# Tuning a nanobody against a PspA-associated domain

The target is a PspA-associated domain-containing protein from Thermoleophilia, possibly just one domain of it, and the starting binder is a nanobody.

Target: MIVRVLGEGQFRLDDTVFNGANAIDERLQAAVEANDAAAFDAALNELVALITDQGERVPDAEIVQSDAIVPGTGTSLEEIHSLLADDGLIPG

Starting nanobody: EVQLVESGGGLVQAGGSLRLSCVASGIFSGGLIAAWYRQPPGNERDWVATIVGGTTKYADSVKGRFTVSRDNAKNTLYLQMNSLEPEDTATYYCWDYFQQIWGQGTLVTVSS

Predicted structure:
Amino acid sequence: MIVRVLGEGQFRLDDTVFNGANAIDERLQAAVEANDAAAFDAALNELVALITDQGERVPDAEIVQSDAIVPGTGTSLEEIHSLLADDGLIPG
Amino acid sequence: EVQLVESGGGLVQAGGSLRLSCVASGIFSGGLIAAWYRQPPGNERDWVATIVGGTTKYADSVKGRFTVSRDNAKNTLYLQMNSLEPEDTATYYCWDYFQQIWGQGTLVTVSS
């Protein structure tokens, strides 16, 4: 399983790390549903930390496709709302 | 494999309705933080609607006629389009924030 963390790089996750990441992702989903910025920040920081600390970093010179993407720890719910606002900007 | 697939486009008469689907196949939070865009023929891609969890926002041109919803069990995002007008003719795209990807688009043609 290859995951890209935006601003950090790509990481290879084994099944144990992947299962831990999915559990944290459920909390992240709940935080977004509740519009709870503090819970979102906490869950996102924990998710990124799990991937970067326990995942195997794939060197940037190695060209591999990611199976999933995760926002970097600097991302907030307010920033997400702004990126998807009615300004007419195309994301990415 | 991570992918984002739109469907439900087609030809519809003015005043009619369509429901578009966007299936977010992926590992993390598919369709939870997402947006719909549309590209009229020969024009730039315009923002239509945004959903962030339970919060929705709409462009003024579609407010009251279009509704975004999400089926958590299926990781599927919907765009319900009512009272369609010829100016709604466009290729409709969904975009998923977590996956940072666009769908391939689905064409909606509204005839008078």
């Amino acid at each position: 399983m290859i995951v890209r963390v935006l601003g950090e790089g790509q990481f290879r996750l084994d099944d144990t790390v992947f299962n831990g990441a999915n559990a944290i992702d459920e909390r992240l989903q709940a935080a977004v549903e509740a519009n709870d910025a503090a819970a979102f920040d906490a869950a996102l920081n924990e998710l990124v930390a799990l991937i970067t600390d326990q995942g195997e970093r794939v060197p940037d010179a190695e060209i591999v496709q990611s199976d999933a993407i995760v926002p970097g720890t600097g991302t907030s719910l307010e920033e997400i709302h702004s990126l998807l606002a009615d300004d007419g900007l195309i994301p990415g | 494999e991570v992918q984002l697939v739109e469907s439900g486009g087609g030809l519809v008469q003015a005043g009619g309705s369509l429901r578009l689907s966007c299936v977010a196949s992926g590992i993390f939070s598919g369709g939870l933080i997402a947006a719909w865009y549309r590209q009229p023929p020969g024009n730039e891609r315009d923002w239509v609607a945004t959903i962030v969890g339970g919060t929705t926002k709409y462009a003024d041109s579609v407010k009251g006629r279009f509704t975004v919803s999400r089926d958590n069990a299926k990781n599927t995002l919907y765009l319900q389009m009512n009272s369609l007008e010829p100016e709604d003719t466009a290729t409709y795209y969904c975009w998923d924030y977590f996956q940072q990807i666009w769908g391939q688009g689905t064409l909606v043609t509204v005839s008078s």

Numbering runs sequentially along each chain and follows no antibody scheme. All complexes here are computer models, and every binding outcome is predicted from them, not measured.

The nanobody's CDR1 lies across a helix and neighboring strands, with F28 against target V3, A21, D25, A68 and V70, and S29 hydrogen-bonded to target D25. CDR2 meets target H81 and L84. In CDR3, Y97 and F98 both touch target P71, while framework Y37 and W102 meet the target's C-terminal tail. Each candidate is built on the incumbent, the best design so far, and compared with it.

## 1. V52Y+T55D

With V52Y+T55D, predicted binding comes out about equal to the incumbent's. Both CDR2 residues originally touch target H81. Tyrosine reaches further, adding target V32, L77, I80 and L84, while aspartate makes no stable contact. Gain and loss may cancel, or neither may matter much. The starting design stays.

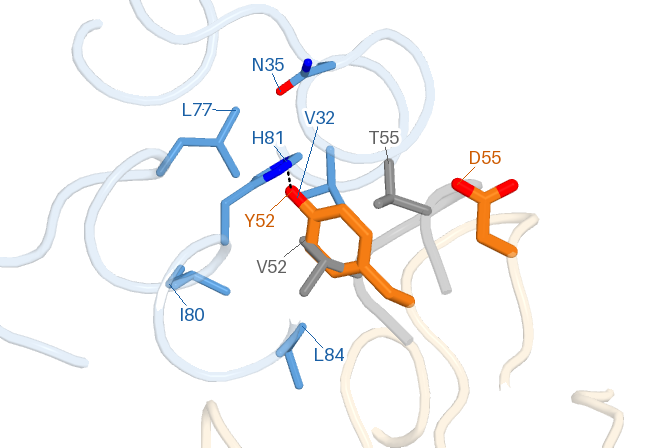
V52Y+T55D near target V32, I80, H81 and L84, with old side chains in gray, new ones in orange and target residues in blue. Each close-up shows one of several predicted models, with close polar atoms joined by dashes; the description keeps to bonds found in a majority of the models.

## 2. G53R+Q100V

Consider G53R+Q100V, which tends to worsen predicted binding greatly. Binder G53 only grazes target V32 and E33, and binder Q100 rests on target I69. The variant cannot be placed reliably, so its contacts are unknown. Arginine might pair with E33 but could equally crowd the helix, and the valine's part is unresolved.

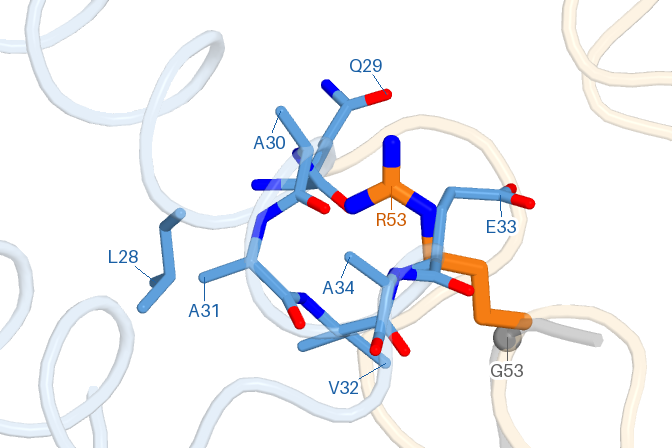
G53R, overlaid on the earlier design's pose, near target Q29, V32 and E33.

## 3. L32R+G53R

What L32R+G53R does to predicted binding, relative to the incumbent, is reduce it sharply. CDR1's L32 lies against target Q29, V32 and E33, the same helical patch that G53 borders. No dependable binding mode emerges. Two long, charged side chains may be too much here, even with a glutamate nearby.

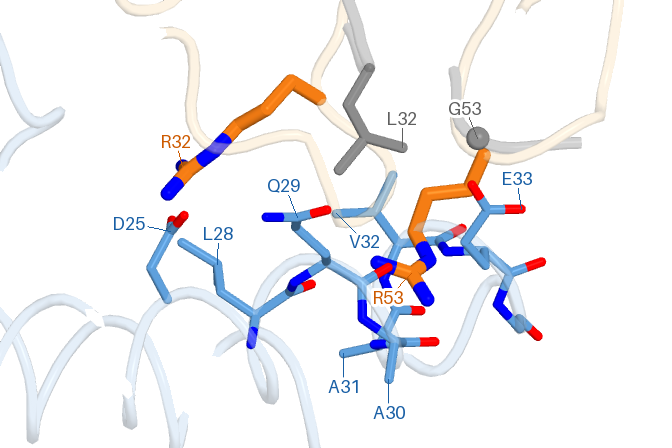
L32R+G53R, overlaid on the earlier design's pose, near target Q29, V32 and E33.

## 4. F28M+L32F

What is modeled in this case is F28M+L32F, and it appears to impair binding. Methionine replaces the ring that spans the target's helix and strands, while phenylalanine adds bulk beside target Q29 and V32. Both are hydrophobic, yet the placement becomes uncertain, suggesting that shape matters at one or both sites.

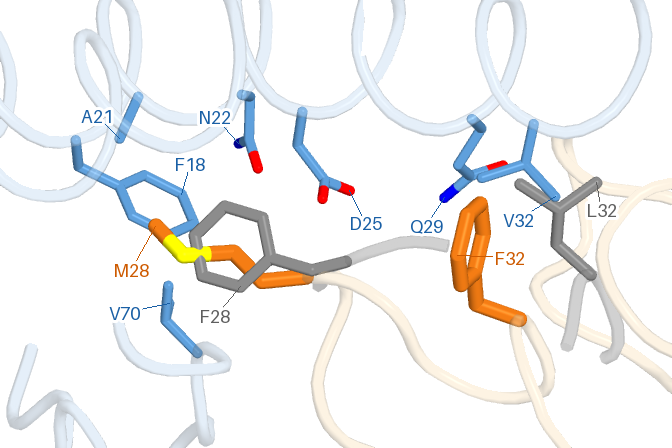
F28M+L32F near target F18, A21, D25, V32 and V70.

## 5. L32A+V52S

With L32A+V52S, modeled binding comes out roughly level with the incumbent's. Alanine gives up leucine's packing and just brushes target V32. Serine trades valine's nonpolar contact with target H81 for a hydrogen bond, and binder K57 picks up target A85. Neither original side chain seems essential, but the incumbent stays.

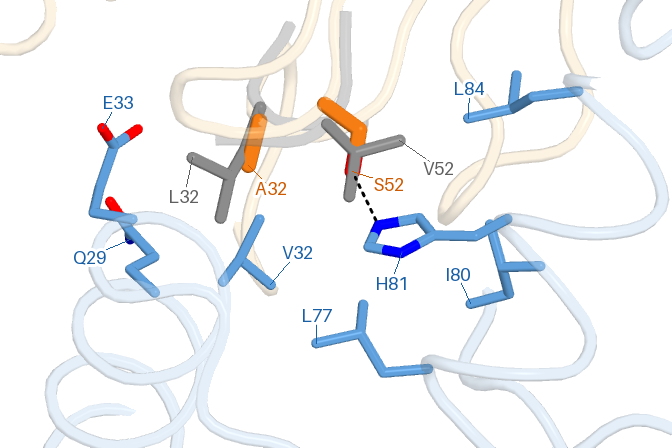
L32A+V52S near target Q29, V32, E33 and H81.

## 6. F28S+I33Y

Consider F28S+I33Y, which tends to weaken predicted binding severely. Serine removes the ring lying against target V3, A21 and V70. Tyrosine puts a bulky ring where binder I33 meets target V32 and I80. The model finds no convincing arrangement, and either lost packing or crowding could be responsible.

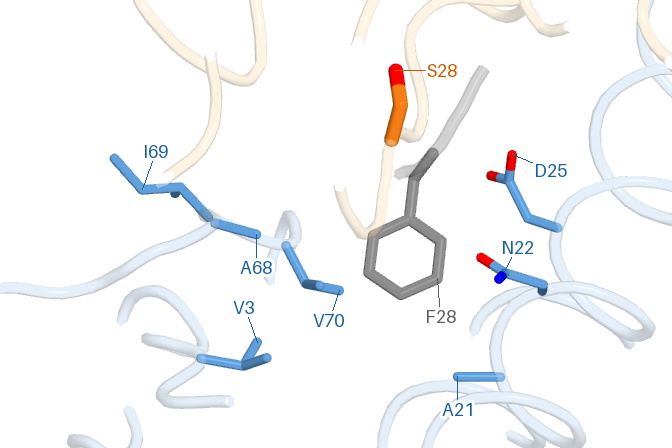
F28S near target V3, A21, D25, A68 and V70.

## 7. Y97A

What Y97A does to predicted binding, relative to the incumbent, is improve it. The CDR3 tyrosine contacts target P71, T75 and I80, whereas alanine touches L84. Elsewhere, binder V2 gains a backbone hydrogen bond with target S66 and packs against I69, and binder E1 meets target Q65, although binder L32 loses some helix contact.

Removing the ring may let the whole nanobody settle more favorably. This single change is carried forward.

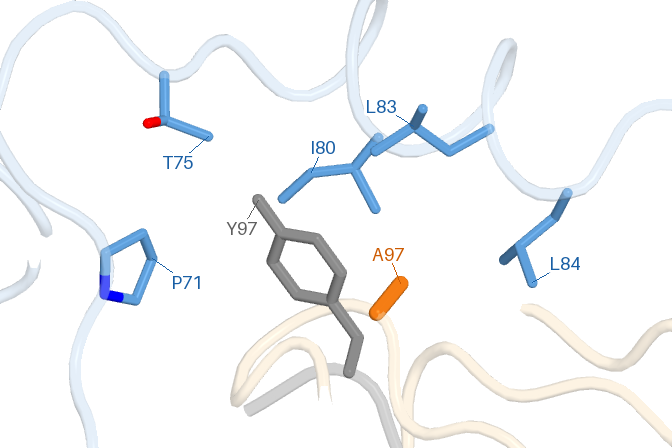
Y97A near target P71, T75, I80 and L84.

## 8. I33R+V52M

What is modeled in this case is I33R+V52M, and it appears to impair binding badly. Binder I33 now sits among target V32, I80 and L84, and V52 still touches target H81. The variant has no trustworthy docking. Burying arginine's charge among nonpolar side chains is the likelier problem, though methionine is not tested separately.

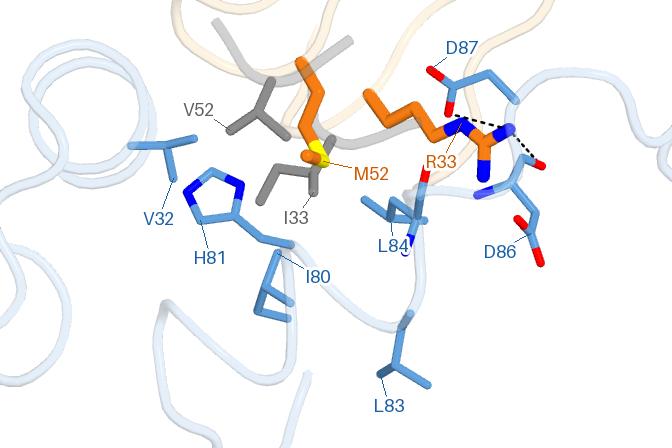
I33R+V52M near target V32, I80, H81 and L84.

## 9. I33L+V52A

With I33L+V52A, predicted binding comes out stronger than for the incumbent. Leucine keeps isoleucine's contacts with target V32, I80 and L84 and adds L77. Alanine makes only glancing contact with target H81 and L84. Farther away, binder E1 leaves target Q65 for a salt bridge with R4 and a hydrogen bond to S66, while binder Q100 loses target L6.

Leucine branches farther from the backbone, which may suit this hydrophobic patch, but the credit belongs to the pair. Both changes are kept.

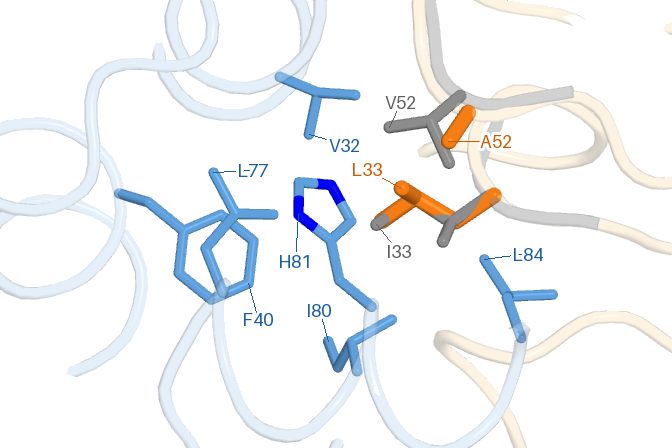
I33L+V52A near target V32, L77, I80, H81 and L84.

## 10. L32A+Q99R

Consider L32A+Q99R, which tends to improve predicted binding by a wide margin. Alanine drops leucine's contacts with target Q29 and E33 and only skims V32. In CDR3, arginine keeps glutamine's packing against target I69 but loses its hydrogen bond to that residue's backbone. Binder I27 gains target M1 and F18, plus a backbone hydrogen bond with D67. The hydrogen bonds from binder V2 to target S66 and from binder S29's side chain to target D25 disappear.

Contacts at the changed sites do not explain the gain, though reseating of CDR1 might. L32A was part of a neutral pair in candidate 5, but that background differed, so arginine cannot take sole credit. This becomes the incumbent.

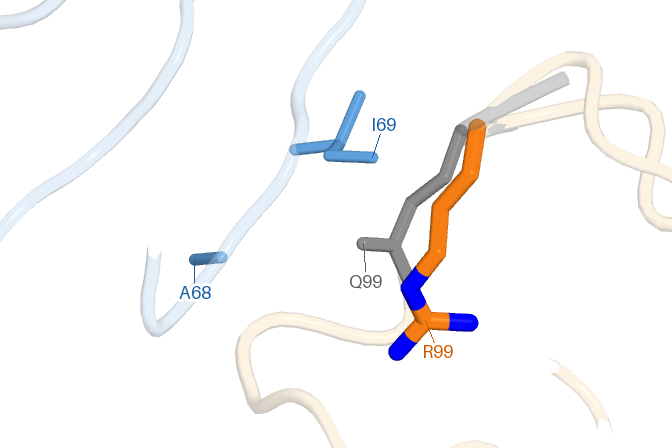
Q99R beside target A68 and I69.

## 11. S29R+G53D

What S29R+G53D does to predicted binding, relative to the incumbent, is reduce it drastically. Binder S29 hydrogen-bonds to target Q29 and, through its backbone, to target D25. The variant's position is unresolved. Arginine may be too long for that close polar fit, and aspartate at 53 brings both bulk and like charge toward target E33.

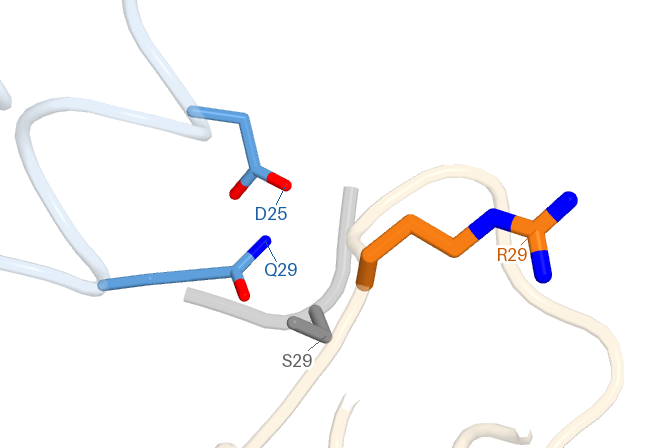
S29R, overlaid on the earlier design's pose, beside target D25 and Q29.

## 12. F28D+W95Y

What is modeled in this case is F28D+W95Y, and it appears to impair binding heavily. Binder F28's contacts now include target F18 and N22, while CDR3's W95 rests on target P91. No credible complex results. Aspartate would put a charge into a largely nonpolar site beside target D25, a plausible cause, although the smaller ring at 95 may contribute.

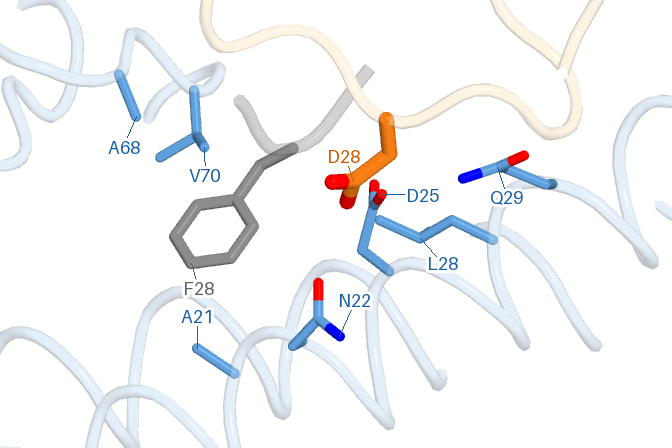
F28D, overlaid on the earlier design's pose, near target A21, D25, A68 and V70.

## 13. T50Y+G53H

With T50Y+G53H, predicted binding comes out far weaker than for the incumbent. Tyrosine touches target L84 and A85 but lacks threonine's hydrogen bond to the L84 backbone. Histidine reaches target N35 and H81, which glycine did not. Meanwhile, binder E1 loses its bonds to target R4 and S66, and binder I27 its backbone bond to target D67. Extra bulk in CDR2 may lever the far side of the interface loose.

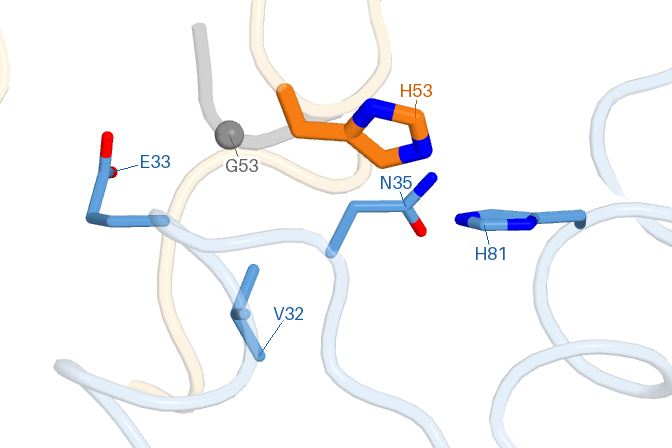
G53H near target V32, E33, N35 and H81.

## 14. A97L

Consider A97L, which tends to worsen predicted binding dramatically. Binder A97 sits against target L84, and with leucine the model cannot settle on a placement. A hydrophobic neighbor is evidently not enough, and the incumbent's fit may leave little room. The starting design did accommodate tyrosine, so any size limit probably depends on the surrounding arrangement.

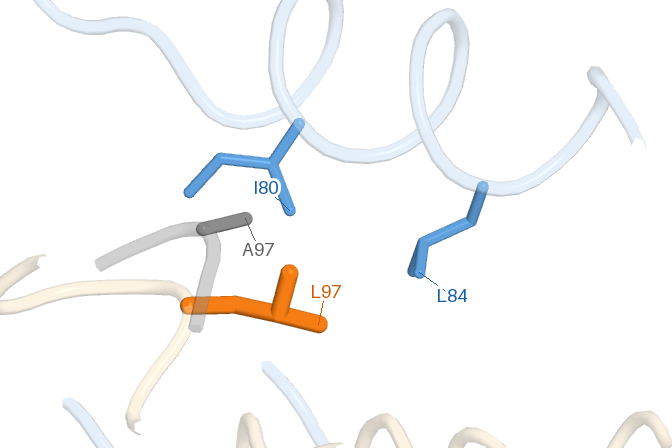
A97L beside target I80 and L84.

## 15. A97K

What A97K does to predicted binding, relative to the incumbent, is reduce it steeply. Lysine replaces the methyl group touching target L84 with a long, charged chain, and the pose again becomes unreliable. Since uncharged leucine also fares badly, crowding is the simpler shared explanation.

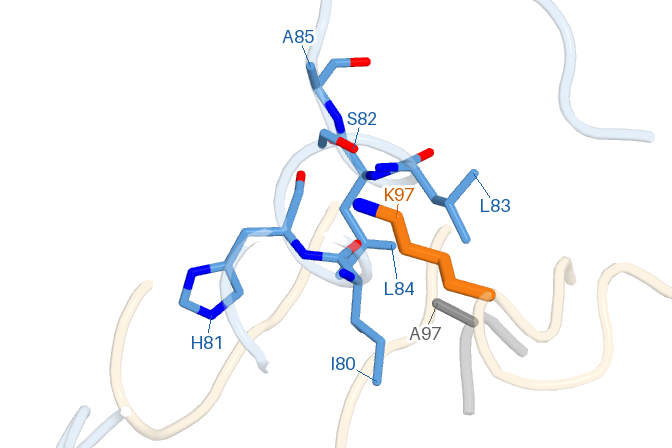
A97K, overlaid on the earlier design's pose, near target I80, L83 and L84.

## 16. A34L+G53L

What is modeled in this case is A34L+G53L, and it appears to impair binding profoundly. Binder A34 in CDR1 lies at the edge of contact with target L84, as G53 does with target V32 and E33. Enlarging both yields no well-defined complex. Light contact need not mean that there is space to fill.

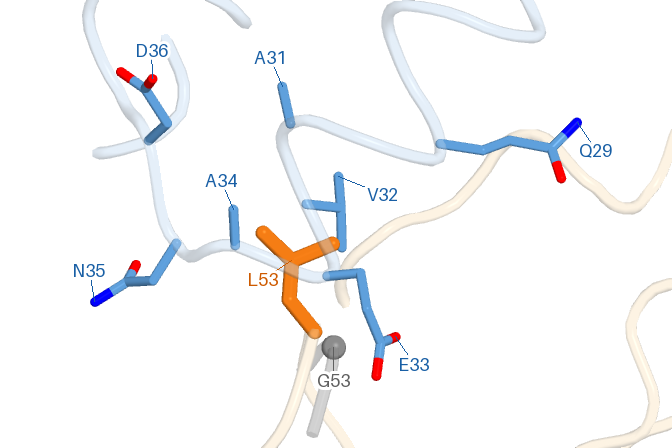
G53L, overlaid on the earlier design's pose, near target V32, E33 and N35.

## 17. F28Y+S29K

With F28Y+S29K, predicted binding comes out much weaker than for the incumbent. Tyrosine adds a hydroxyl to the ring wedged against target F18, A21 and V70, and lysine replaces the serine bonded to target Q29. The model offers no firm placement. A buried hydroxyl or an overlong lysine could each be at fault.

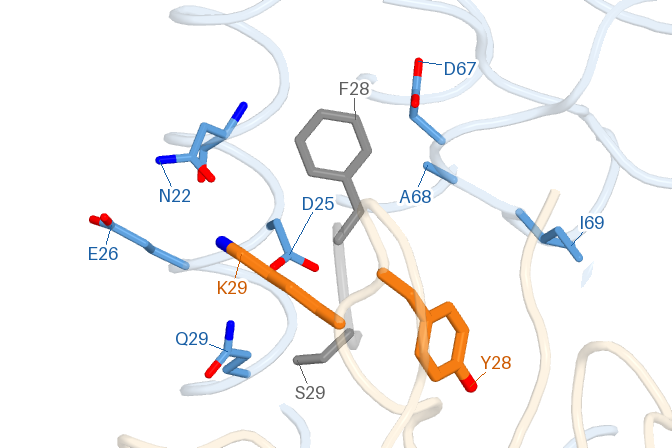
F28Y+S29K, overlaid on the earlier design's pose, near target N22, D25, Q29 and A68.

## What this target wants

The best design is candidate 10, carrying L32A+I33L+V52A+Y97A+Q99R. Its interface is modeled with confidence, and its predicted binding is far better than the starting design's.

Final nanobody: EVQLVESGGGLVQAGGSLRLSCVASGIFSGGALAAWYRQPPGNERDWVATIAGGTTKYADSVKGRFTVSRDNAKNTLYLQMNSLEPEDTATYYCWDAFRQIWGQGTLVTVSS

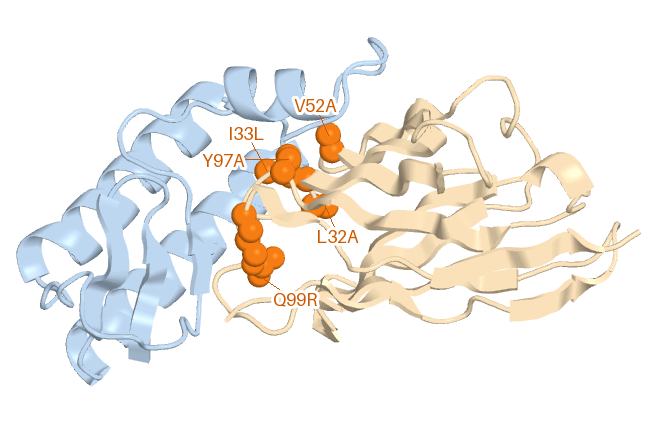
The final complex, with the target pale blue, the binder pale orange and side chains that differ from the start as orange spheres.

The predictions favor a hydrophobic core built from binder F28, L33 and F98. F28 fits between the target's helix and strands, L33 meets target V32, F40, L77, I80 and L84, and F98 meets target L28, F40, L44, V70 and P71. Binder Y37, W95 and W102 add aromatic packing around target P91.

Polar contacts surround that core: binder E1 with target R4, the backbones of binder S29 and G30 with target D25, and binder T50 with the target L84 backbone. The I27 backbone also bonds to target D67. Binder R99 lies on target I69, though a role for its charge is unproven.

The models also favor restraint. Alanine at binder 97 has the clearest support, and alanine suits 32 and 52 in the final combination, although 52 tolerated tyrosine in an earlier pair. Avoid leucine or lysine at 97. Every candidate that replaces F28 or G53, lengthens S29, or puts arginine or tyrosine at 33 also does worse. Those changes always come with a second one, so treat them as cautions rather than proven causes.